Minibinder design against ficolin-1-like from the melanogaster group

Target, ficolin-1-like (possibly a single domain of it): SSSCLDYDYEKGLRRIKVPGAESFEVLCHSEIAGHGWTIVLRNLGNANFNRNWTEYKYGFGVWGSSFFRGLEVLHLMTRSQPHEVYVVANLKDETTLSNHFDEIVVGGEPEDYRLKSIGKPKSKELLFMKSQVNAKFTTYDRNNAGTKTNYAVMNNAGWWYSKKNQLSFTNSPNDVEEILMLIRPKT

Starting binder: MSEEEEEEVKEEREAVYEFAVILYMKLKDPEDRKILRSIAEELKENPSKEFVKEMAKIVDEFIEKLKKR

This is the structural model for those sequences.
């Protein structure tokens, strides 16, 4: 199986294999955006997202709670076939903010996991990921933003920061019940 | 306005909206949150170029506040 699409409608941990890598586990989810989605980031407001390069590369956290799957897995999955991406923030006042883009491509470690594409929005909502396109990934111990200020330190989270993007939504604990980032192969 | 200017305003509006939403989620001060929510709501309503530029300056001030934490 190469993605969550290859499993039936069941949720949970599934093992997938993509070209050029050993198999790995992913968390499949069908409750938010339908069948075949992989959760690659979940923040329930209770986890430390201020992690170093190695942790962001390989992933961190707890499957039943908050976690980031890892930049290497994200790279391998999006390299193996076209993927779309869905981002959701569920706020404590019950407001839901979401964006859905028809493509996500993450480069490999030799290009610092650059966000090579986020694609076109599939909805008319204003977007809160668009300014990250073509940025390299930055953590507090590796500044790839091309700026003197390390924005991962400022935000207490790794992200695709650049001269044009100083903010990340992924560590916003005060008003958020849940932040999710999900990917799925394009049909 | 030229097509080029229209696209630049649209891109700036989207960026300012994005930052306002993120700042709203990060900041605790009720007055700050009220201002940021208002900015996000007004930016949905096809604002003038001048309004977008004014809101960008306000959002930049909030970003500088985060840098000094």
């Amino acid at each position: 199986s190469s993605s969550c699409l290859d499993y039936d409608y069941e949720k949970g941990l599934r093992r997938i294999k993509v070209p050029g890598a050993e198999s790995f586990e992913v968390l499949c989810h069908s409750e938010i955006a339908g069948h075949g989605w992989t959760i690659v980031l979940r923040n329930l407001g209770n986890a430390n997202f201020n992690r170093n390069w190695t942790e962001y590369k390989y992933g961190f956290g707890v499957w039943g709670s908050s976690f980031f799957r890892g930049l290497e897995v994200l790279h391998l999955m999006t390299r193996s076939q076209p993927h779309e991406v869905y981002v959701v923030a569920n706020l404590k006042d019950e407001t839901t903010l979401s964006n859905h883009f028809d493509e996500i491509v993450v480069g490999g470690e030799p290009e610092d996991y650059r966000l090579k594409s986020i694609g076109k929005p599939k909805s008319k909502e204003l977007l809160f990921m668009k300014s990250q396109v073509n940025a390299k990934f930055t953590t507090y111990d590796r500044n790839n933003a091309g700026t003197k200020t390390n924005y991962a330190v400022m935000n207490n989270a790794g992200w695709w920061y650049s001269k044009k993007n100083q903010l990340s939504f992924t560590n916003s604990p005060n008003d958020v019940e849940e932040i999710l980032m999900l990917i799925r192969p394009k049909t | 306005m030229s097509e080029e200017e229209e696209e630049e305003v649209k891109e700036e509006r989207e960026a300012v909206y994005e930052f306002a939403v993120i700042l709203y989620m990060k900041l605790k001060d009720p007055e700050d949150r009220k201002i940021l929510r208002s900015i996000a709501e007004e930016l949905k309503e096809n604002p003038s170029k001048e309004f977008v530029k004014e809101m960008a300056k306000i959002v930049d001030e909030f970003i500088e506040k985060l840098k000094k934490r």

All structures and effects described here are computed predictions, and none has been confirmed by experiment.

With E18->Q + L23->P + R69->W, the binder is predicted to bind the target far less avidly. In the starting design, E18 on the binder's first helix lies against target F128 and M129, L23 meets target L167, and the terminal R69 has no steady partner. The mutant cannot be placed reliably on the target. A proline disrupting the contact helix is a likely cause, though it is not tested alone.

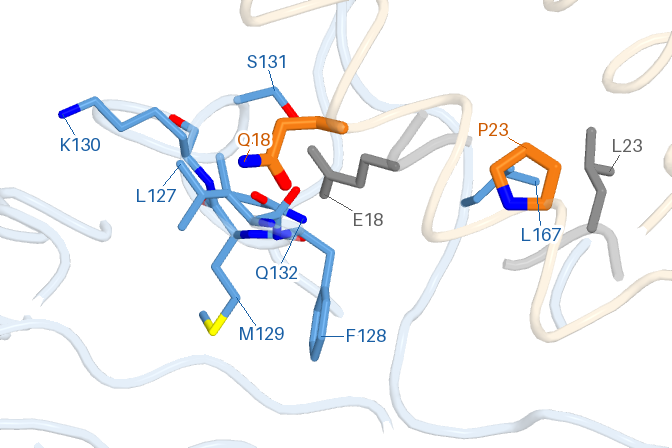
E18->Q and L23->P near target F128, M129 and L167, with old side chains in gray, new ones in orange and target residues in blue. Dashes in these pictures mark polar contacts in a single prediction; only those that persist from model to model count as bonds in the text.

Against the incumbent (the best design so far, here the starting one), Y17->D + I22->Y + L23->H is predicted to make a much poorer binder. All three positions are on helix 1, with Y17 against target L126, I22 against L167, S168 and F169, and L23 against L167. No convincing complex emerges, perhaps because charged or polar groups now face a largely hydrophobic surface.

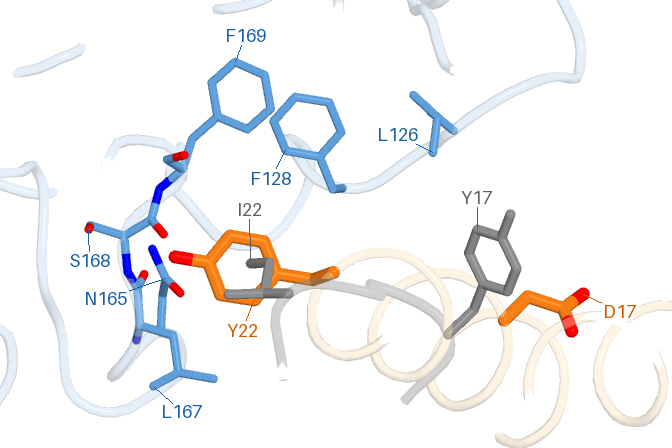
I22->Y and Y17->D with target L126, F128, L167 and F169.

Upon Y17->R + K28->M, the complex is expected to form about as readily as before. R17 trades the tyrosine's contact with target L126 for a hydrogen bond to the backbone of E125, while binder V21 takes over against L126. In the loop after helix 1, position 28 moves from target N174 to P173. The exchanges seem to balance, and the incumbent stays.

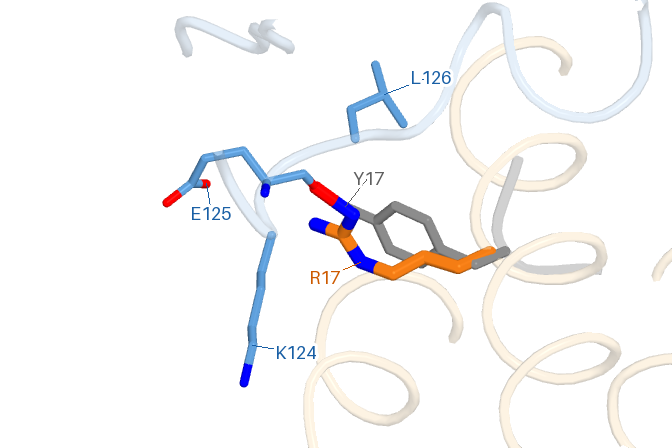
Y17->R beside target K124, E125 and L126.

With Y17->L + K26->R, the binder is predicted to bind much as before. L17 leaves target L126 and only grazes K124. At the end of helix 1, R26 keeps the lysine's hydrogen bonds to target N155 and the S168 backbone, but the position's bonds to N171 and N174 are lost. New contacts nearby, including binder Y24 with target L91, may compensate. Neither substitution is kept.

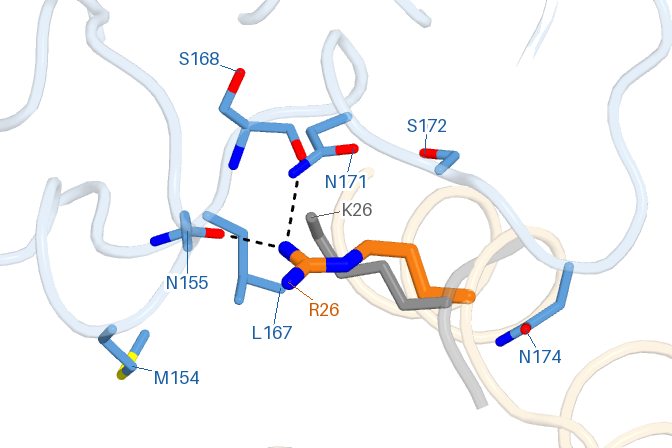
K26->R among target N155, S168, N171, S172 and N174.

Against the incumbent, F19->H + I22->V + K26->L is predicted to make a better binder. On helix 1, H19 retains the phenylalanine's contact with target L167, reaches N165 and adds a hydrogen bond to the Q166 backbone. The smaller V22 still meets L167 and F169, while L26 gives up the lysine's hydrogen bonds and rests against S172. The binder shifts, letting its Y17 and E18 hydrogen-bond to the backbone of target L127 and S131, respectively, although its R33 loses a salt bridge to target D175. The gain may come from this reseating and cannot be assigned to one substitution. All three are carried forward.

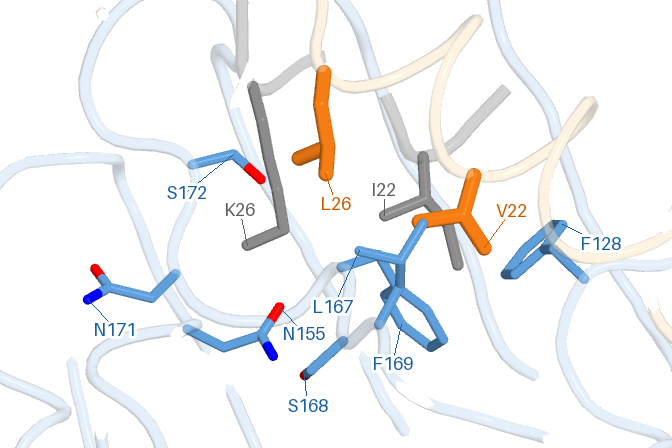
K26->L and I22->V with target L167, S168, F169 and S172.

Upon H19->F + L26->A + K28->E, the complex is expected to form far less readily, and the model finds no dependable placement. Phenylalanine cannot make the hydrogen bond from H19 to target Q166, alanine offers S172 less surface than leucine, and glutamate puts a negative charge where K28 lay beside target D175. Any of these could contribute.

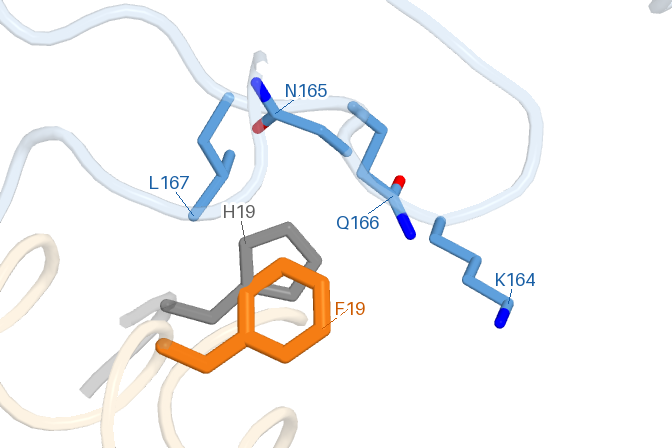
H19->F next to target N165, Q166 and L167.

With E18->P + V22->Y + M25->D, the binder is computed to bind far less avidly. In the incumbent's helix 1, E18 hydrogen-bonds to target K130 and S131, V22 meets L167 and F169, and M25 sits among L91, L97, F128 and F169. The mutant has no credible bound arrangement. Proline strains a helix, tyrosine may be too large for its site, and aspartate would be costly to bury among hydrophobic residues.

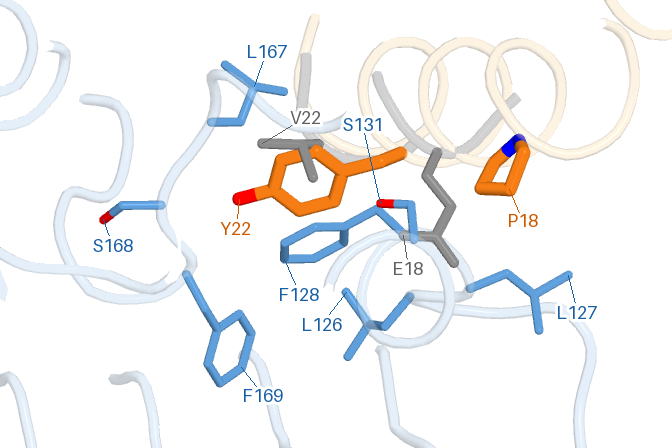
E18->P and V22->Y with target F128, S131, L167 and F169.

Against the incumbent, E18->D + I63->T is predicted to make a poorer binder. D18 preserves the hydrogen bonds to target K130 and S131, though the shorter side chain no longer lies along K130. On helix 3, T63 only brushes target Q166 and L167, where isoleucine made firm contact. Since the hydrogen bonds survive, reduced packing is the likelier explanation.

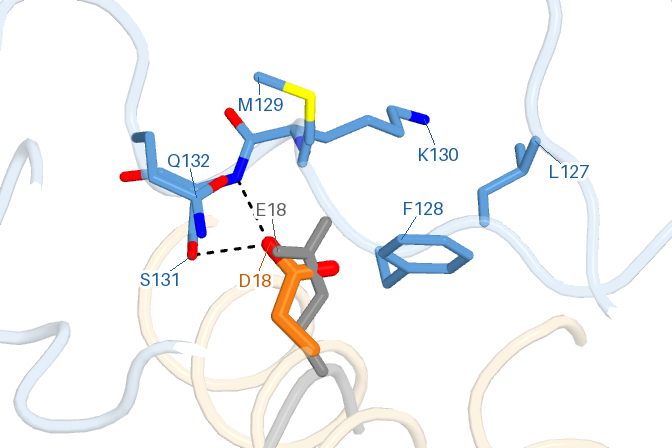
E18->D beside target F128, K130 and S131.

Upon K67->W, the complex is expected to form more readily. The lysine, near the end of helix 3, touched only target M154. Tryptophan spreads over Y151, M154, Q166 and L167 and hydrogen-bonds to N155. Its broad ring and NH donor appear well matched to this partly hydrophobic, partly polar patch. As the only substitution it accounts for the gain, and it joins the incumbent.

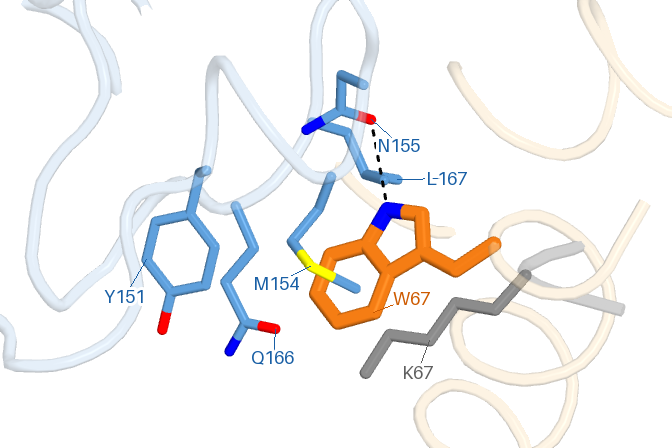
K67->W among target Y151, M154, N155, Q166 and L167.

With E18->W + W67->Y, the binder is predicted to bind far less avidly. W18 finds new partners, including target Q132, W159 and N165, but abandons the glutamate's hydrogen bonds to K130 and S131. Y67 keeps M154 and L167 and bonds to the Q166 backbone, yet loses Y151 and N155. Binder Y17 also loses its bond to target L127. The new contacts apparently cannot replace those given up at the two sites.

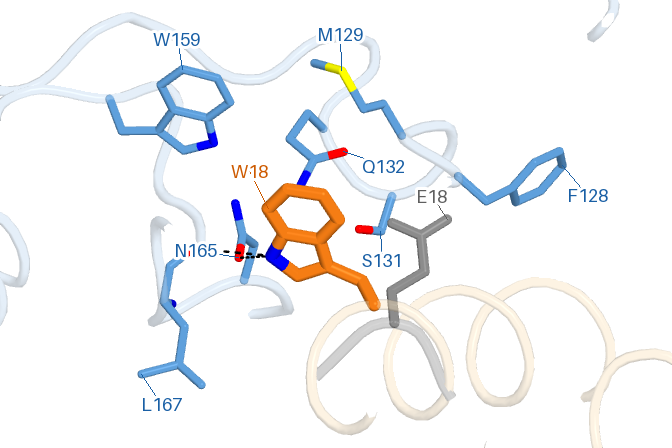
E18->W with target F128, S131, Q132, W159 and N165.

Against the incumbent, Y24->M is predicted to leave binding essentially unchanged. This helix 1 side chain moves from target L91 and L97 to L126, seemingly swapping one hydrophobic contact for another of similar worth. The incumbent keeps its tyrosine.

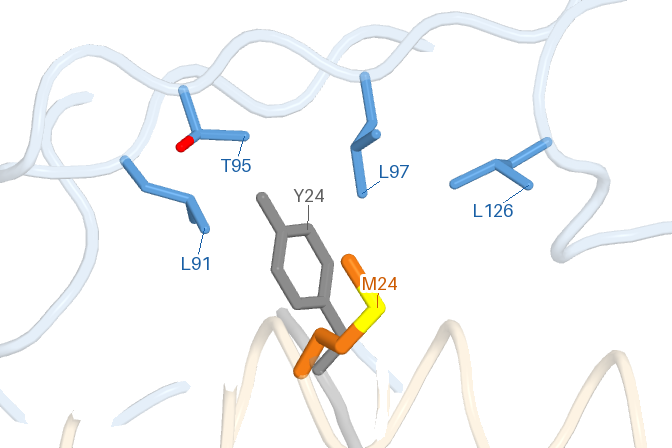
Y24->M near target L91, L97 and L126.

Upon Y24->M + L36->S, the complex is expected to form more readily. M24 now reaches both target L97 and L126, binder V21 meets target L127, and the backbone of binder M25 hydrogen-bonds to target S172 and N174. Because Y24->M alone was neutral, the difference points to L36->S, at least alongside M24. Position 36, on helix 2, has no steady target contact as either residue, so the effect is presumably indirect, perhaps through how the binder's helices settle together. Both substitutions are carried forward.

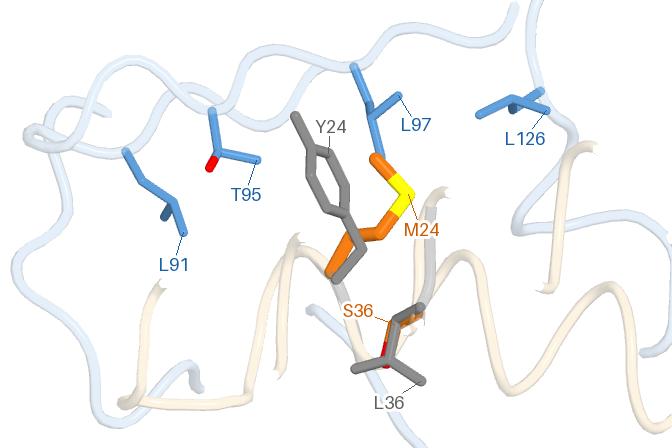
Y24->M and L36->S, shown with target L91, T95, L97 and L126.

With R37->Q + K44->D + L66->R, the binder is predicted to bind less avidly. On helix 2, position 37 loses its faint touch on target L126, and D44 scarcely reaches that leucine, which the long lysine lay against. On helix 3, R66 gains a hydrogen bond to the target N171 backbone where leucine made only glancing contacts. However, binder L26 leaves target S172 and P173, and binder M25 loses its bond to N174, which may outweigh the addition.

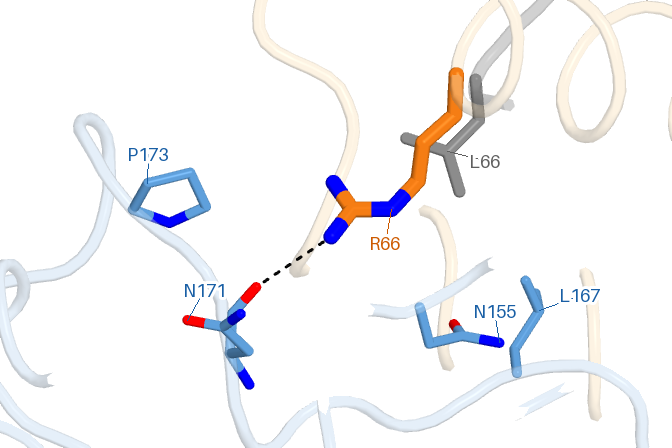
L66->R with target N155, L167, N171 and P173.

Against the incumbent, V22->I + S48->E is predicted to make an equivalent binder. I22 holds target L167 and F169 as valine did, though it drops F128, and loop position 48 has no steady partner before or after. Either branched side chain seems acceptable at 22, and the incumbent stands.

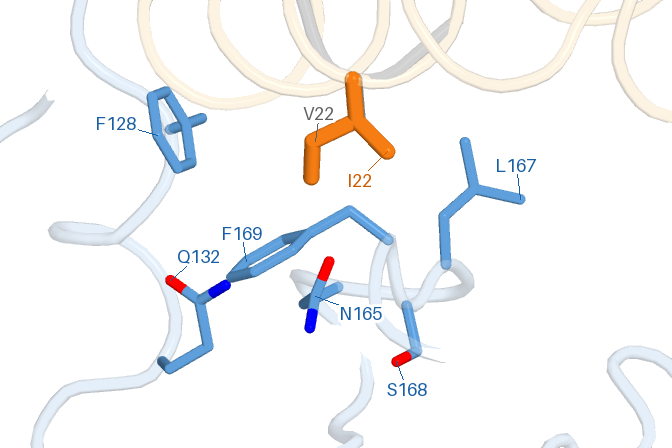
V22->I among target F128, L167 and F169.

Upon A15->S + Y17->L + R37->K, the complex is expected to form about as readily. On helix 1, S15 turns a marginal contact with target K164 into a hydrogen bond to its backbone, while L17 gives up the tyrosine's packing against L126 and its bond to L127. K37 loses the arginine's slight contact with L126, and binder R33 regains its salt bridge to target D175. Gains and losses appear to cancel, and nothing is kept.

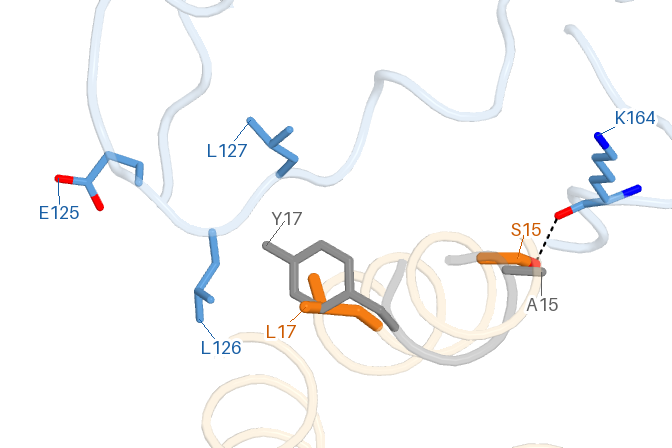
Y17->L and A15->S with target L126, L127 and K164.

With H19->F + W67->F, the binder is predicted to bind less avidly. Both phenylalanines cover much the same target surface as before, F19 at Q166 and L167 and F67 across Y151, M154, Q166 and L167. Neither side chain can donate a hydrogen bond, so the links to the Q166 backbone and to N155 disappear. This suggests that the ring nitrogen matters at one or both positions.

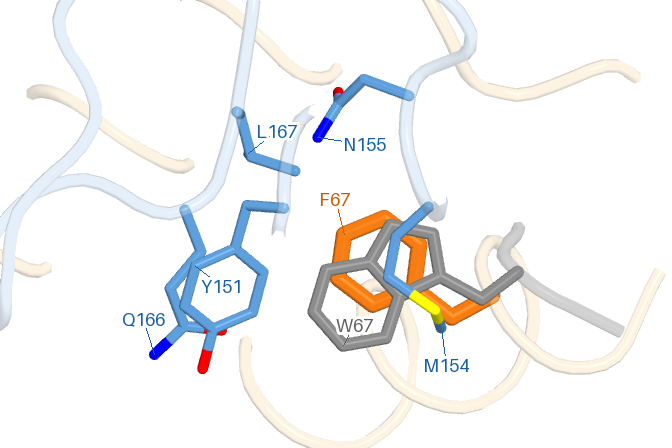
W67->F among target Y151, M154, N155, Q166 and L167.

Against the incumbent, L26->A + K28->R + I63->L is predicted to make a poorer binder. L26 lay against target L167, S172 and P173, whereas alanine hardly reaches the loop around S172. R28 also loosens the lysine's contact with P173, while L63 still meets L167. A weaker hold on that target loop is the probable cause.

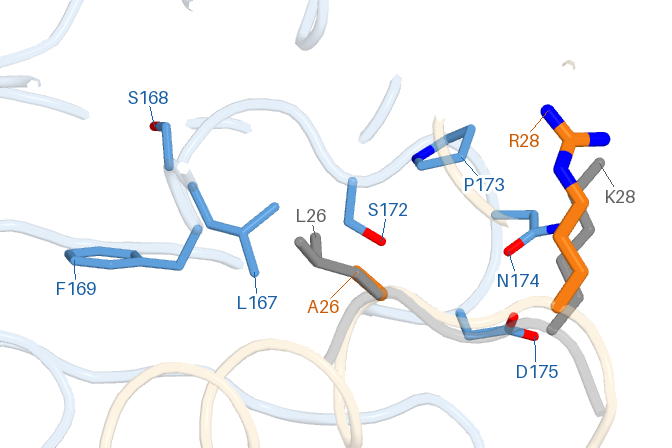
L26->A and K28->R with target L167, S172, P173 and N174.

The best design overall carries F19->H + I22->V + Y24->M + K26->L + L36->S + K67->W. It is predicted to bind far better than the starting design, and its interface is modelled with confidence.

Final binder: MSEEEEEEVKEEREAVYEHAVVLMMLLKDPEDRKISRSIAEELKENPSKEFVKEMAKIVDEFIEKLWKR

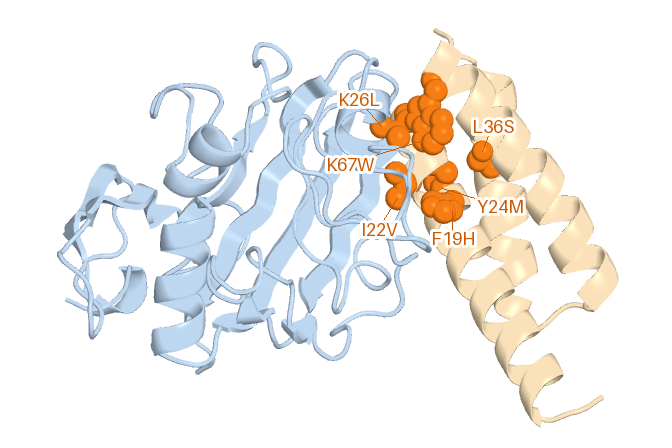
The whole final complex, with the target in pale blue, the binder in pale orange and side chains that differ from the start as orange spheres.

For this target, the predictions favor an unbroken first helix that lays hydrophobic side chains across the target's L97, L126, F128, L167 and F169. On the binder, that means valine or isoleucine at 22, methionine at 25, and leucines at 23 and 26, the latter reaching target S172 and P173. Hydrogen bonds flank this core, from binder E18 to target K130 and S131 and from binder H19 to the target Q166 backbone. On helix 3, the predictions favor a hydrophobic residue at 63 against target L167 and, most clearly, tryptophan at 67, which covers Y151 and M154 and bonds to N155. Binder position 17 is more permissive, and methionine at 24 helps when paired with serine at 36.

The changes to avoid were all tested in combinations, so their individual blame is uncertain. The predictions disfavor proline in helix 1, tyrosine at 22, aspartate at 25, alanine at 26, replacing E18, and aromatic rings at 19 and 67 that give up the hydrogen bonds of histidine and tryptophan.